# A nanobody against a Bacteroidota/Chlorobiota nucleotidyltransferase

The starting design was a nanobody (VHH) of 121 residues that had no well-defined position on its target, a nucleotidyltransferase from the Bacteroidota/Chlorobiota group. All structures and outcomes here were computed, with the predicted interface as the basis for comparison, and none was measured.

Target sequence, possibly one domain of the protein: MDKKYALNIAKRFSAEIKNIISAENVILFGSYAKGNYHKWSDIDIAIIVKNSNFDYFDIYKKLGAITLKLDTRIEPIIMDRTKDYSGFIESIKKEGIVIRS

Starting nanobody: QVQLVESGGGLVQAGGSLRLSCAASGYISSRYAMGWFRQAPGKEREGVAAMSVSSGYTLYADSVKGRFTISRDKGKNTVYLQMDSLKPEDTATYYCAAFRLSLIGTPEEQWGQGTQVTVSS

Here is the predicted structure of the unmutated complex.
Amino acid sequence: MDKKYALNIAKRFSAEIKNIISAENVILFGSYAKGNYHKWSDIDIAIIVKNSNFDYFDIYKKLGAITLKLDTRIEPIIMDRTKDYSGFIESIKKEGIVIRS
Amino acid sequence: QVQLVESGGGLVQAGGSLRLSCAASGYISSRYAMGWFRQAPGKEREGVAAMSVSSGYTLYADSVKGRFTISRDKGKNTVYLQMDSLKPEDTATYYCAAFRLSLIGTPEEQWGQGTQVTVSS
């Protein structure tokens, strides 16, 4: 399936994580956002948080259960906006597709 | 298959430092992270630190933030865990692992045999 499928999956993923993590933004990025995807490309989803007041490994385990339900190509990446020293989050915001703001 | 070999464990006084190494033999997919888990007697294995193979993005358990640092060499076949300001609570067997962050706790994880870290008061 194509970019339309990836957008639908990203929206469903964003809805599923509401009770797990308080995301400021959810952004589809990588090959699907750029349009250079292929059928086995990862569906890269940035989860921007205001702070890291949680155990990352614990949260990733819970996110993994959702990826198994929806699509195992989902690659969620949690990013703390207070620790964007390289400007990576700003780049994703500019080049990605905002799913939830 | 990849084989992971840990080294650098030992006995250290509280407040001291150790540096663990994990040498990987074989191919590790760019979709993986390499990292460290630990297990104390009678406890469940818990994540400590990880680094994405492709991006180098790092993450840490709350209990070690500010004290532990994960890094890798240029070849990406060896990861290190610099452990500073060690506490008796850090006493555990430390395991190197290769895994996907989105699939933590699944059979796809690859594990080393472990190295003992003992922190005395």

Residues are numbered sequentially along each chain, without an antibody numbering scheme. Every swap was in the nanobody, and each mutant was compared with the parent sequence, meaning the best design up to that point.

## The CDR3 loop

S102R left predicted affinity about the same. The mutant did settle into a pose, with R102 forming a salt bridge to target E75, hydrogen bonding to the backbone of target T72 and I74, and resting on target P76. Arginine suits a carboxylate with backbone carbonyls nearby, but these contacts brought no net gain, and the swap was dropped.

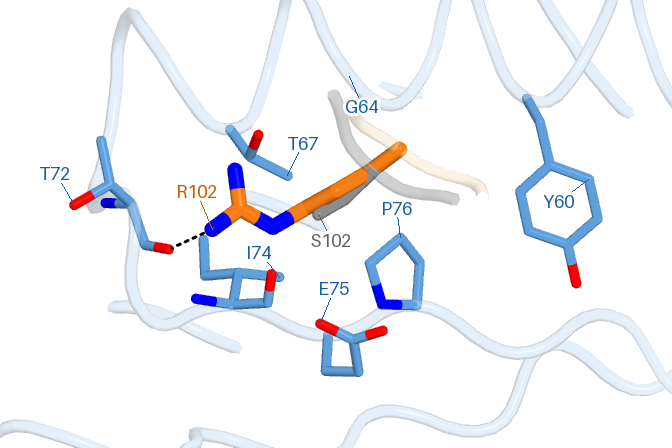
S102R near target T72, I74, E75 and P76, with the old side chain in gray, the new one in orange and target residues in blue. Throughout, dashed lines are the polar contacts of just the one model drawn; the text counts only contacts that most of the models share.

L101V, next door, also made no real difference to predicted binding. Neither the leucine nor the shorter valine gave a reliable pose, so there were no contacts to compare. The starting design remained the parent sequence.

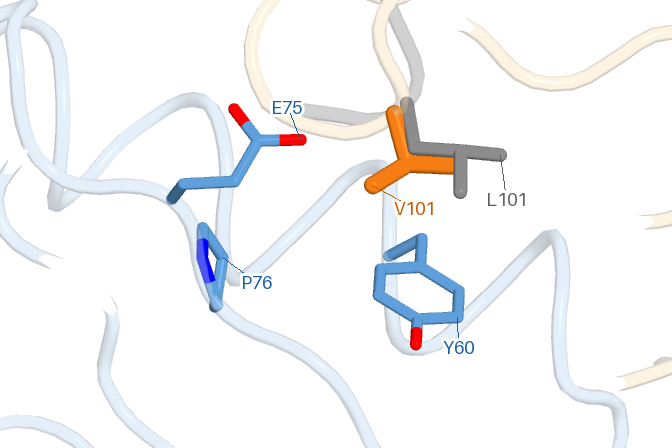
L101V with target Y60, E75 and P76.

## CDR1 and CDR2

R31K in CDR1 and S52R in CDR2 were together predicted to strengthen binding. The nanobody now had a defined pose, in which K31 formed a salt bridge with D42 in a target loop and R52 lay against I77 on a target strand. Lysine complements aspartate, and arginine's long aliphatic stem can cover a hydrophobic side chain, though neither swap could be credited alone. This mutant became the parent sequence.

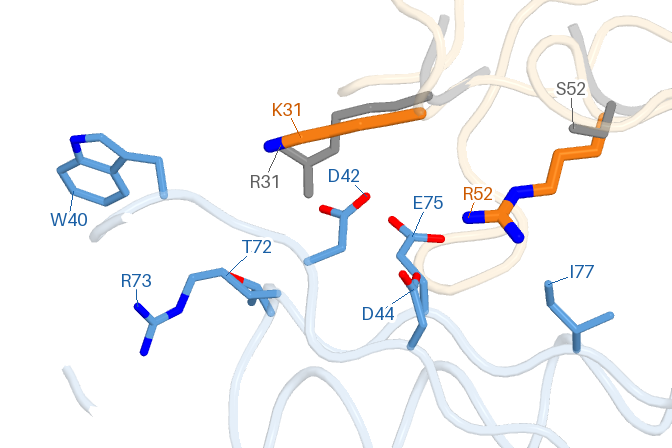
R31K and S52R with target residues including D42, E75 and I77.

With S55V in CDR2, the modelled interaction got weaker. The serine had made no lasting contact with the target, yet the valine mutant lost its defined pose. The contacts did not explain this, although a β-branched residue may have suited the loop's shape less well.

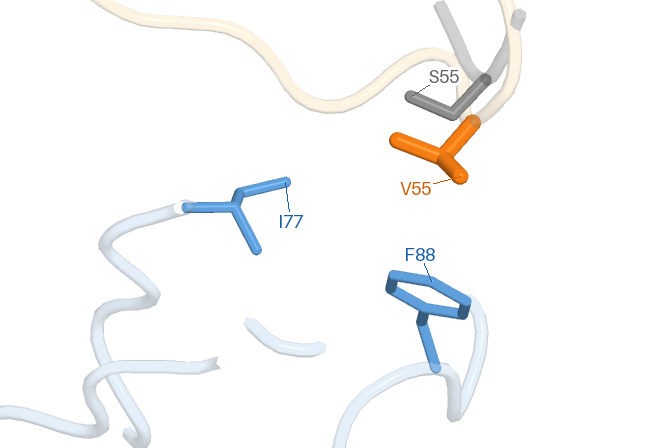
S55V with target I77 and F88.

A50M, also in CDR2, was predicted to bind much worse. The alanine had packed against F57 on the target helix, and with methionine no dependable pose remained. A methyl group already touching an aromatic ring probably left little room for a longer side chain.

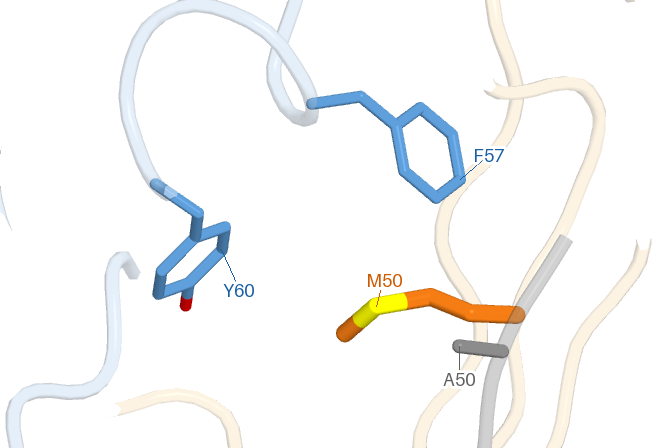
A50M with target F57 and Y60.

## CDR2 and CDR3 along the target's helix and strand

Predicted affinity fell sharply for the combination of A50S, S102D and T106W, and the pose became uncertain. In the parent sequence, A50 had touched target F57, S102 had hydrogen bonded to target E75 and packed on P76, and T106 had only grazed target L68. Aspartate beside a glutamate could have been repulsive, but the more polar serine or bulky tryptophan might also have contributed.

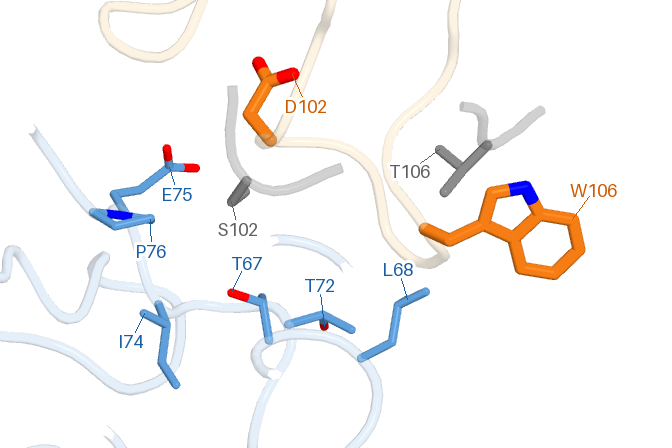
S102D and T106W, laid onto the earlier design's pose, with target T67, L68, E75 and P76.

R52W with S102T was predicted to destabilize the complex. Binder R52 had rested on target I77 and binder S102 on target E75 and P76, whereas the mutant could not be placed with confidence. Threonine retains a hydroxyl, so its extra methyl or the rigid tryptophan may have fitted poorly.

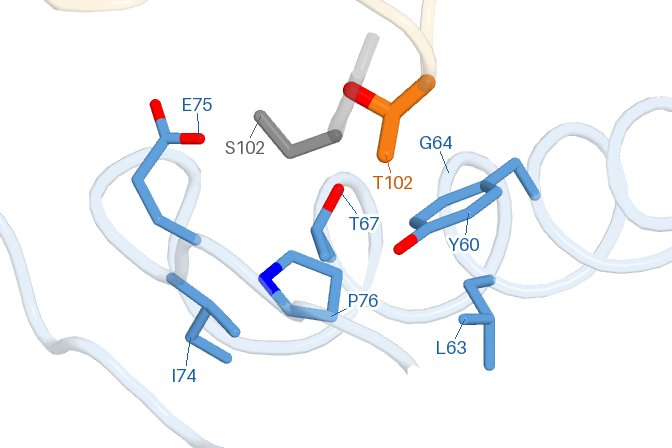
S102T with target T67, I74, E75 and P76.

R52S with I104F also lowered predicted affinity and left the pose unresolved. Returning to serine removed the arginine that had touched target I77, while phenylalanine replaced an isoleucine that had just brushed target F57 and Y60. An added ring need not pack well against aromatic neighbours, though the two swaps could not be separated.

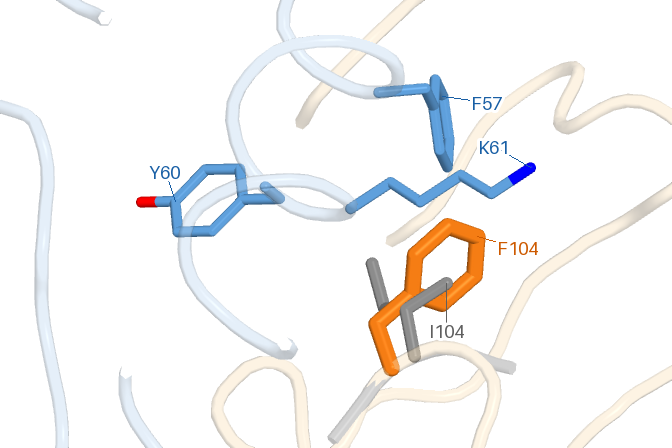
I104F with target F57, Y60 and K61.

## CDR1 and the surroundings of target E75

Y32R in CDR1 had little effect on predicted binding. Neither tyrosine nor arginine held a steady contact with the target, so the new charge apparently had no partner. The parent sequence stayed as it was.

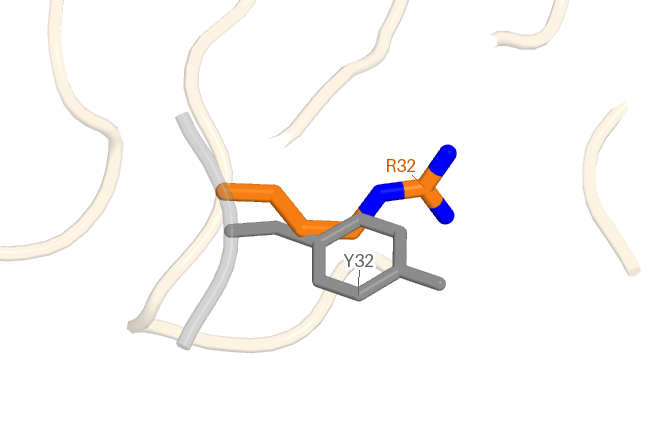
Y32R, with no target residue close enough to be drawn.

R100K and S102F, both in CDR3, were predicted to weaken binding greatly. R100 had formed a salt bridge with target E75 and a hydrogen bond to the backbone of target T72, while S102 had also bonded to E75. The mutant had no settled pose. Lysine keeps the charge but lacks arginine's spread of hydrogen bond donors, and phenylalanine has no hydroxyl, so either could have undone this network.

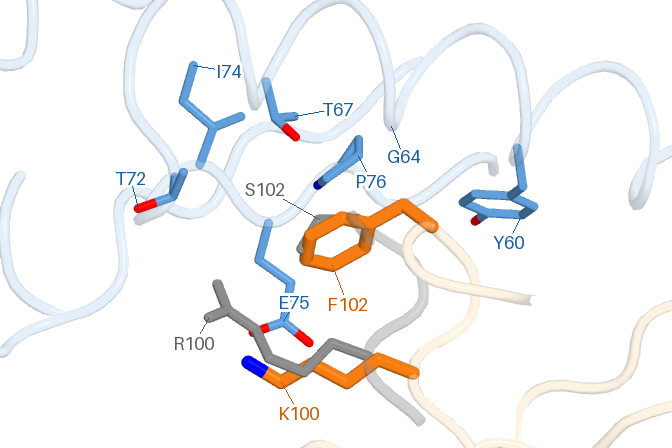
S102F and R100K with target T72, I74, E75 and P76.

The modelled interaction was far weaker with A50F, R52F and S102N. These swaps altered the residues touching target F57, I77 and the E75–P76 pair, respectively, and no reliable pose survived. Crowding at binder position 50 would agree with the methionine result, but it was only one possible cause.

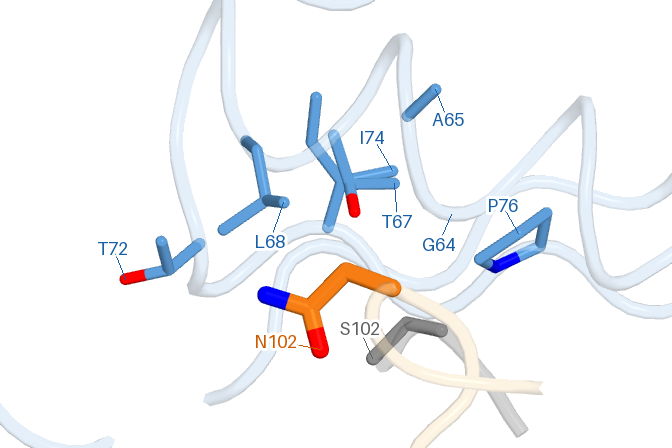
S102N with target T67, T72, I74 and P76.

S102Y alone was predicted to bind worse. Serine's hydrogen bond to target E75 and packing on P76 gave way to an uncertain pose. Since the long but flexible arginine had been tolerated here in the starting design, the trouble may have been tyrosine's rigid ring more than its size alone.

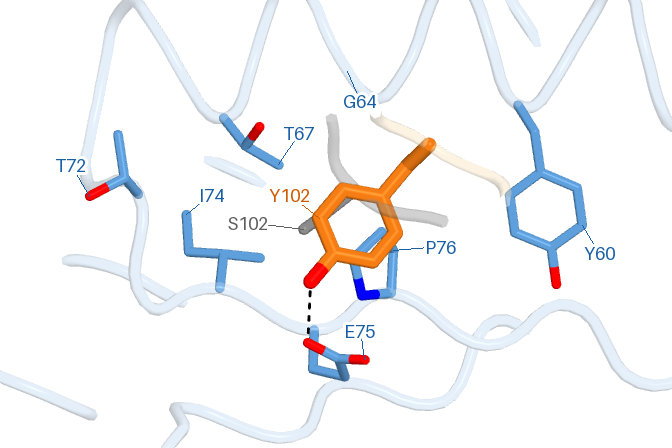
S102Y with target Y60, T67, E75 and P76.

## Around the target's aromatic patch

L59I in CDR2 was predicted to strengthen binding greatly. Isoleucine packed against the same target helix residues as leucine had, Y56, F57 and Y60, while binder R52 lost its contact with target I77. The contacts therefore did not explain the gain. Branching closer to the backbone may have fitted these rings better or steadied the nanobody's own strand. This mutant became the parent sequence.

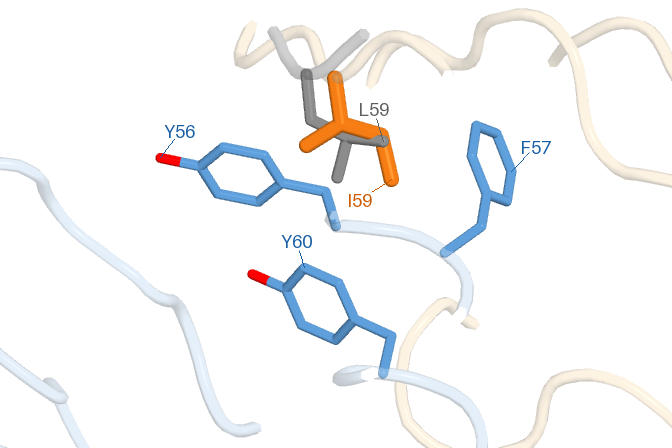
L59I with target Y56, F57 and Y60.

Predicted affinity hardly moved with S30R in CDR1. Like the serine, the arginine found no consistent partner on the target, and the swap was not kept at this stage.

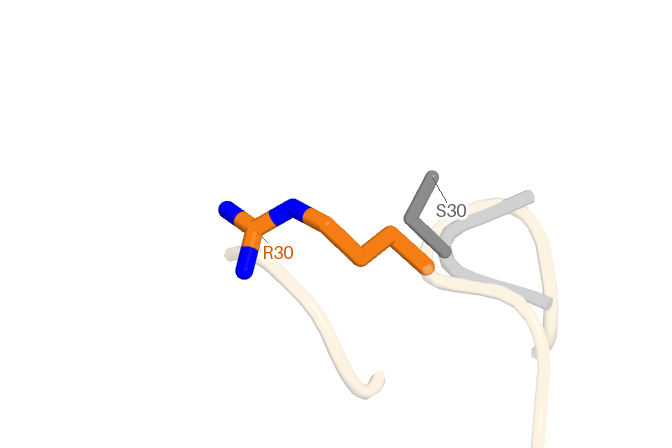
S30R, with no target residue close enough to be drawn.

A33W in CDR1 with L101V in CDR3 was predicted to destabilize the complex severely. Where alanine had made no steady contact, tryptophan packed on target Y60 and hydrogen bonded to E75. V101 kept leucine's contact with target Y60 and added E75 and P76.

Elsewhere, binder K31 lost its salt bridge with target D42, and binder Y57 lost its hydrogen bond and packing with target Y60, touching target M79 instead. The new contacts seemed to come at the expense of more useful ones.

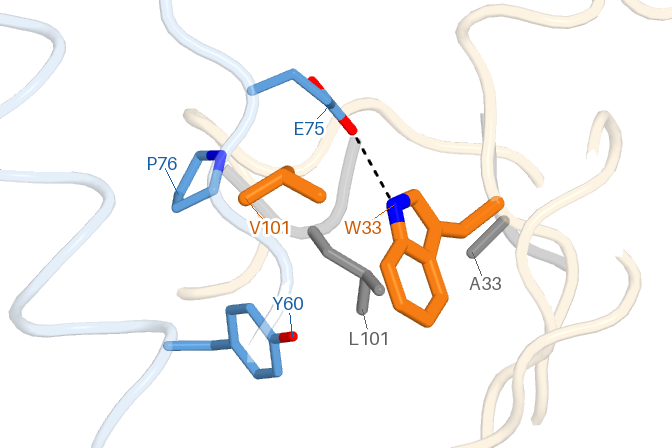
L101V and A33W with target Y60, E75 and P76.

I59Y with R100Y gave a much lower predicted affinity. Y59 still packed on target Y56 and Y60, gave up F57, reached I78, and hydrogen bonded to Y60 and the I78 backbone. Y100 barely reached target E75, losing arginine's salt bridge and its bond to the target T72 backbone.

Binder Y57 also left target Y60 and I77 for M79, while binder R52 picked up target Y60 and I77. The added hydrogen bonds apparently could not offset the lost charge pair and rearranged packing.

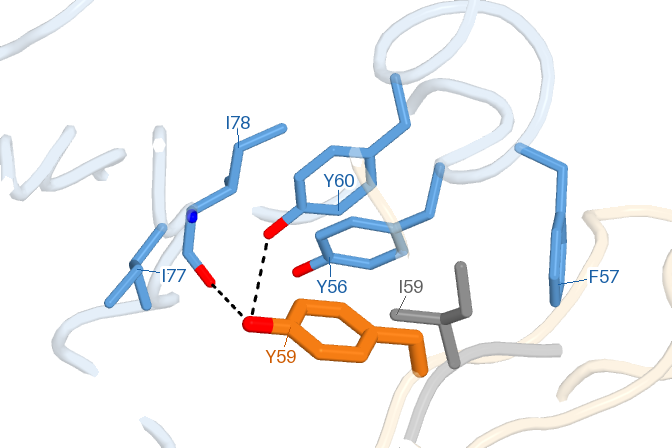
I59Y with target Y56, F57, Y60, I77 and I78.

S30R, S102A and I104M together were predicted to stabilize the complex. R30 again made no steady contact. A102 kept serine's packing on target E75 and P76 and gained a hydrogen bond from its backbone to target T67. M104 packed against target F57, Y60 and K61, which isoleucine had only skimmed, plausibly because a flexible, unbranched chain could follow that surface.

As S30R alone had been neutral, the gain probably came from one or both CDR3 swaps. All three were carried into the new parent sequence.

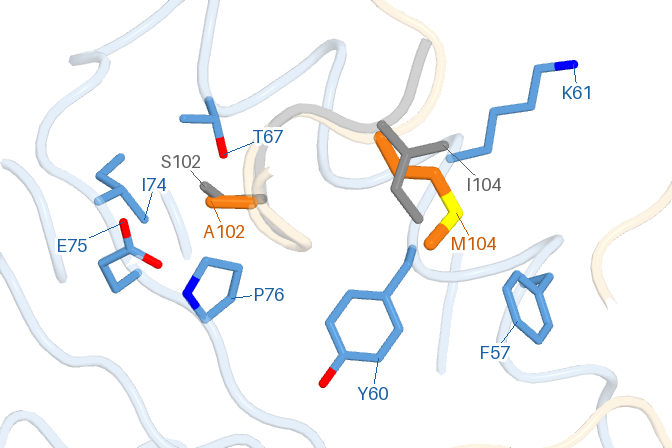
S102A and I104M with target F57, Y60, K61, T67, E75 and P76.

On this background, A33W with L101V was predicted to bind far worse. W33 gained packing on target Y60, and V101 touched that ring as leucine had. However, binder Y57 lost its packing on target Y60, binder R100 its bond to the target I74 backbone, and binder A102 its bond to target T67. The large tryptophan may have displaced its neighbours, but it was never tried without the valine.

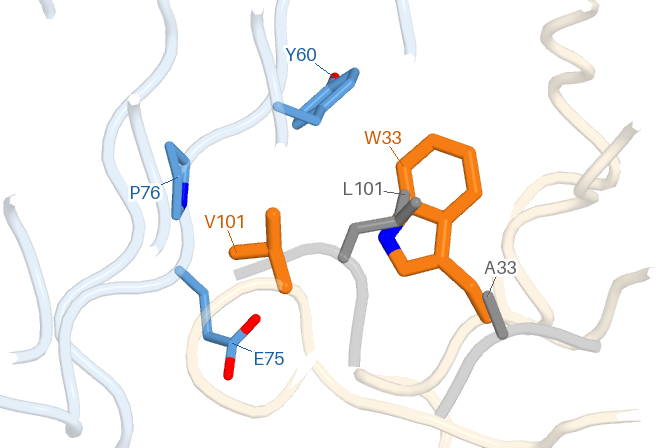
L101V and A33W with target Y60, E75 and P76.

## The interface as a whole

The best design carried S30R, R31K, S52R, L59I, S102A and I104M. It was predicted to bind far better than the starting design, with moderate confidence in its modelled interface.

Final nanobody: QVQLVESGGGLVQAGGSLRLSCAASGYISRKYAMGWFRQAPGKEREGVAAMRVSSGYTIYADSVKGRFTISRDKGKNTVYLQMDSLKPEDTATYYCAAFRLALMGTPEEQWGQGTQVTVSS

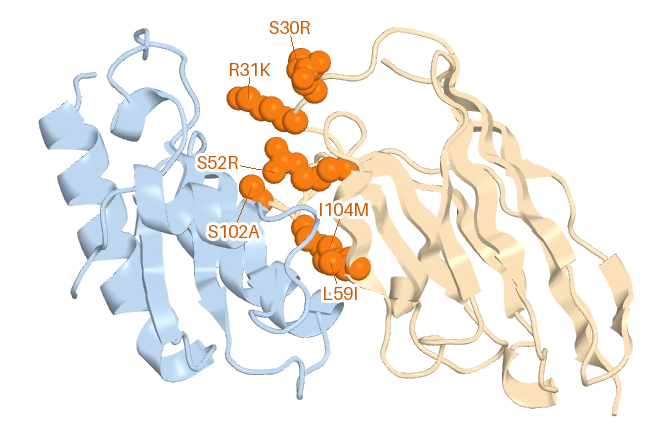
The final complex, with the target in pale blue, the nanobody in pale orange and side chains that differ from the start as orange spheres.

The predictions favored close hydrophobic packing on the target helix at Y56, F57 and Y60, supplied by binder F37, A50, I59, L101 and M104. Isoleucine at binder position 59 was the clearest single gain. Position 50 appeared to need a small nonpolar residue, and a flexible methionine was compatible with position 104. Binder Y57 linked helix and strand, packing on target Y60 and I77 and hydrogen bonding to Y60 and the I78 backbone. Binder L103 covered target T67 and L68.

Beside this patch, the models favored positive partners for the target's acidic residues: binder K31 for D42, and binder R100 for E75 and the nearby T72 and I74 backbone. A small residue at binder position 102, serine or alanine, fitted against target E75 and P76. Binder D62 remained close to target D55, an untested like-charge pairing.

The predictions argued against valine at binder position 55, larger residues at 50 and aromatic rings at 102. Mutants that replaced R100 or put tryptophan at 33 also fared badly, though always alongside another swap. Arginine at 30 or 32, with no target partner, added nothing on its own. Above all, the predictions favored modest changes in shape that preserved the packing around target Y60 and the salt bridges beside it.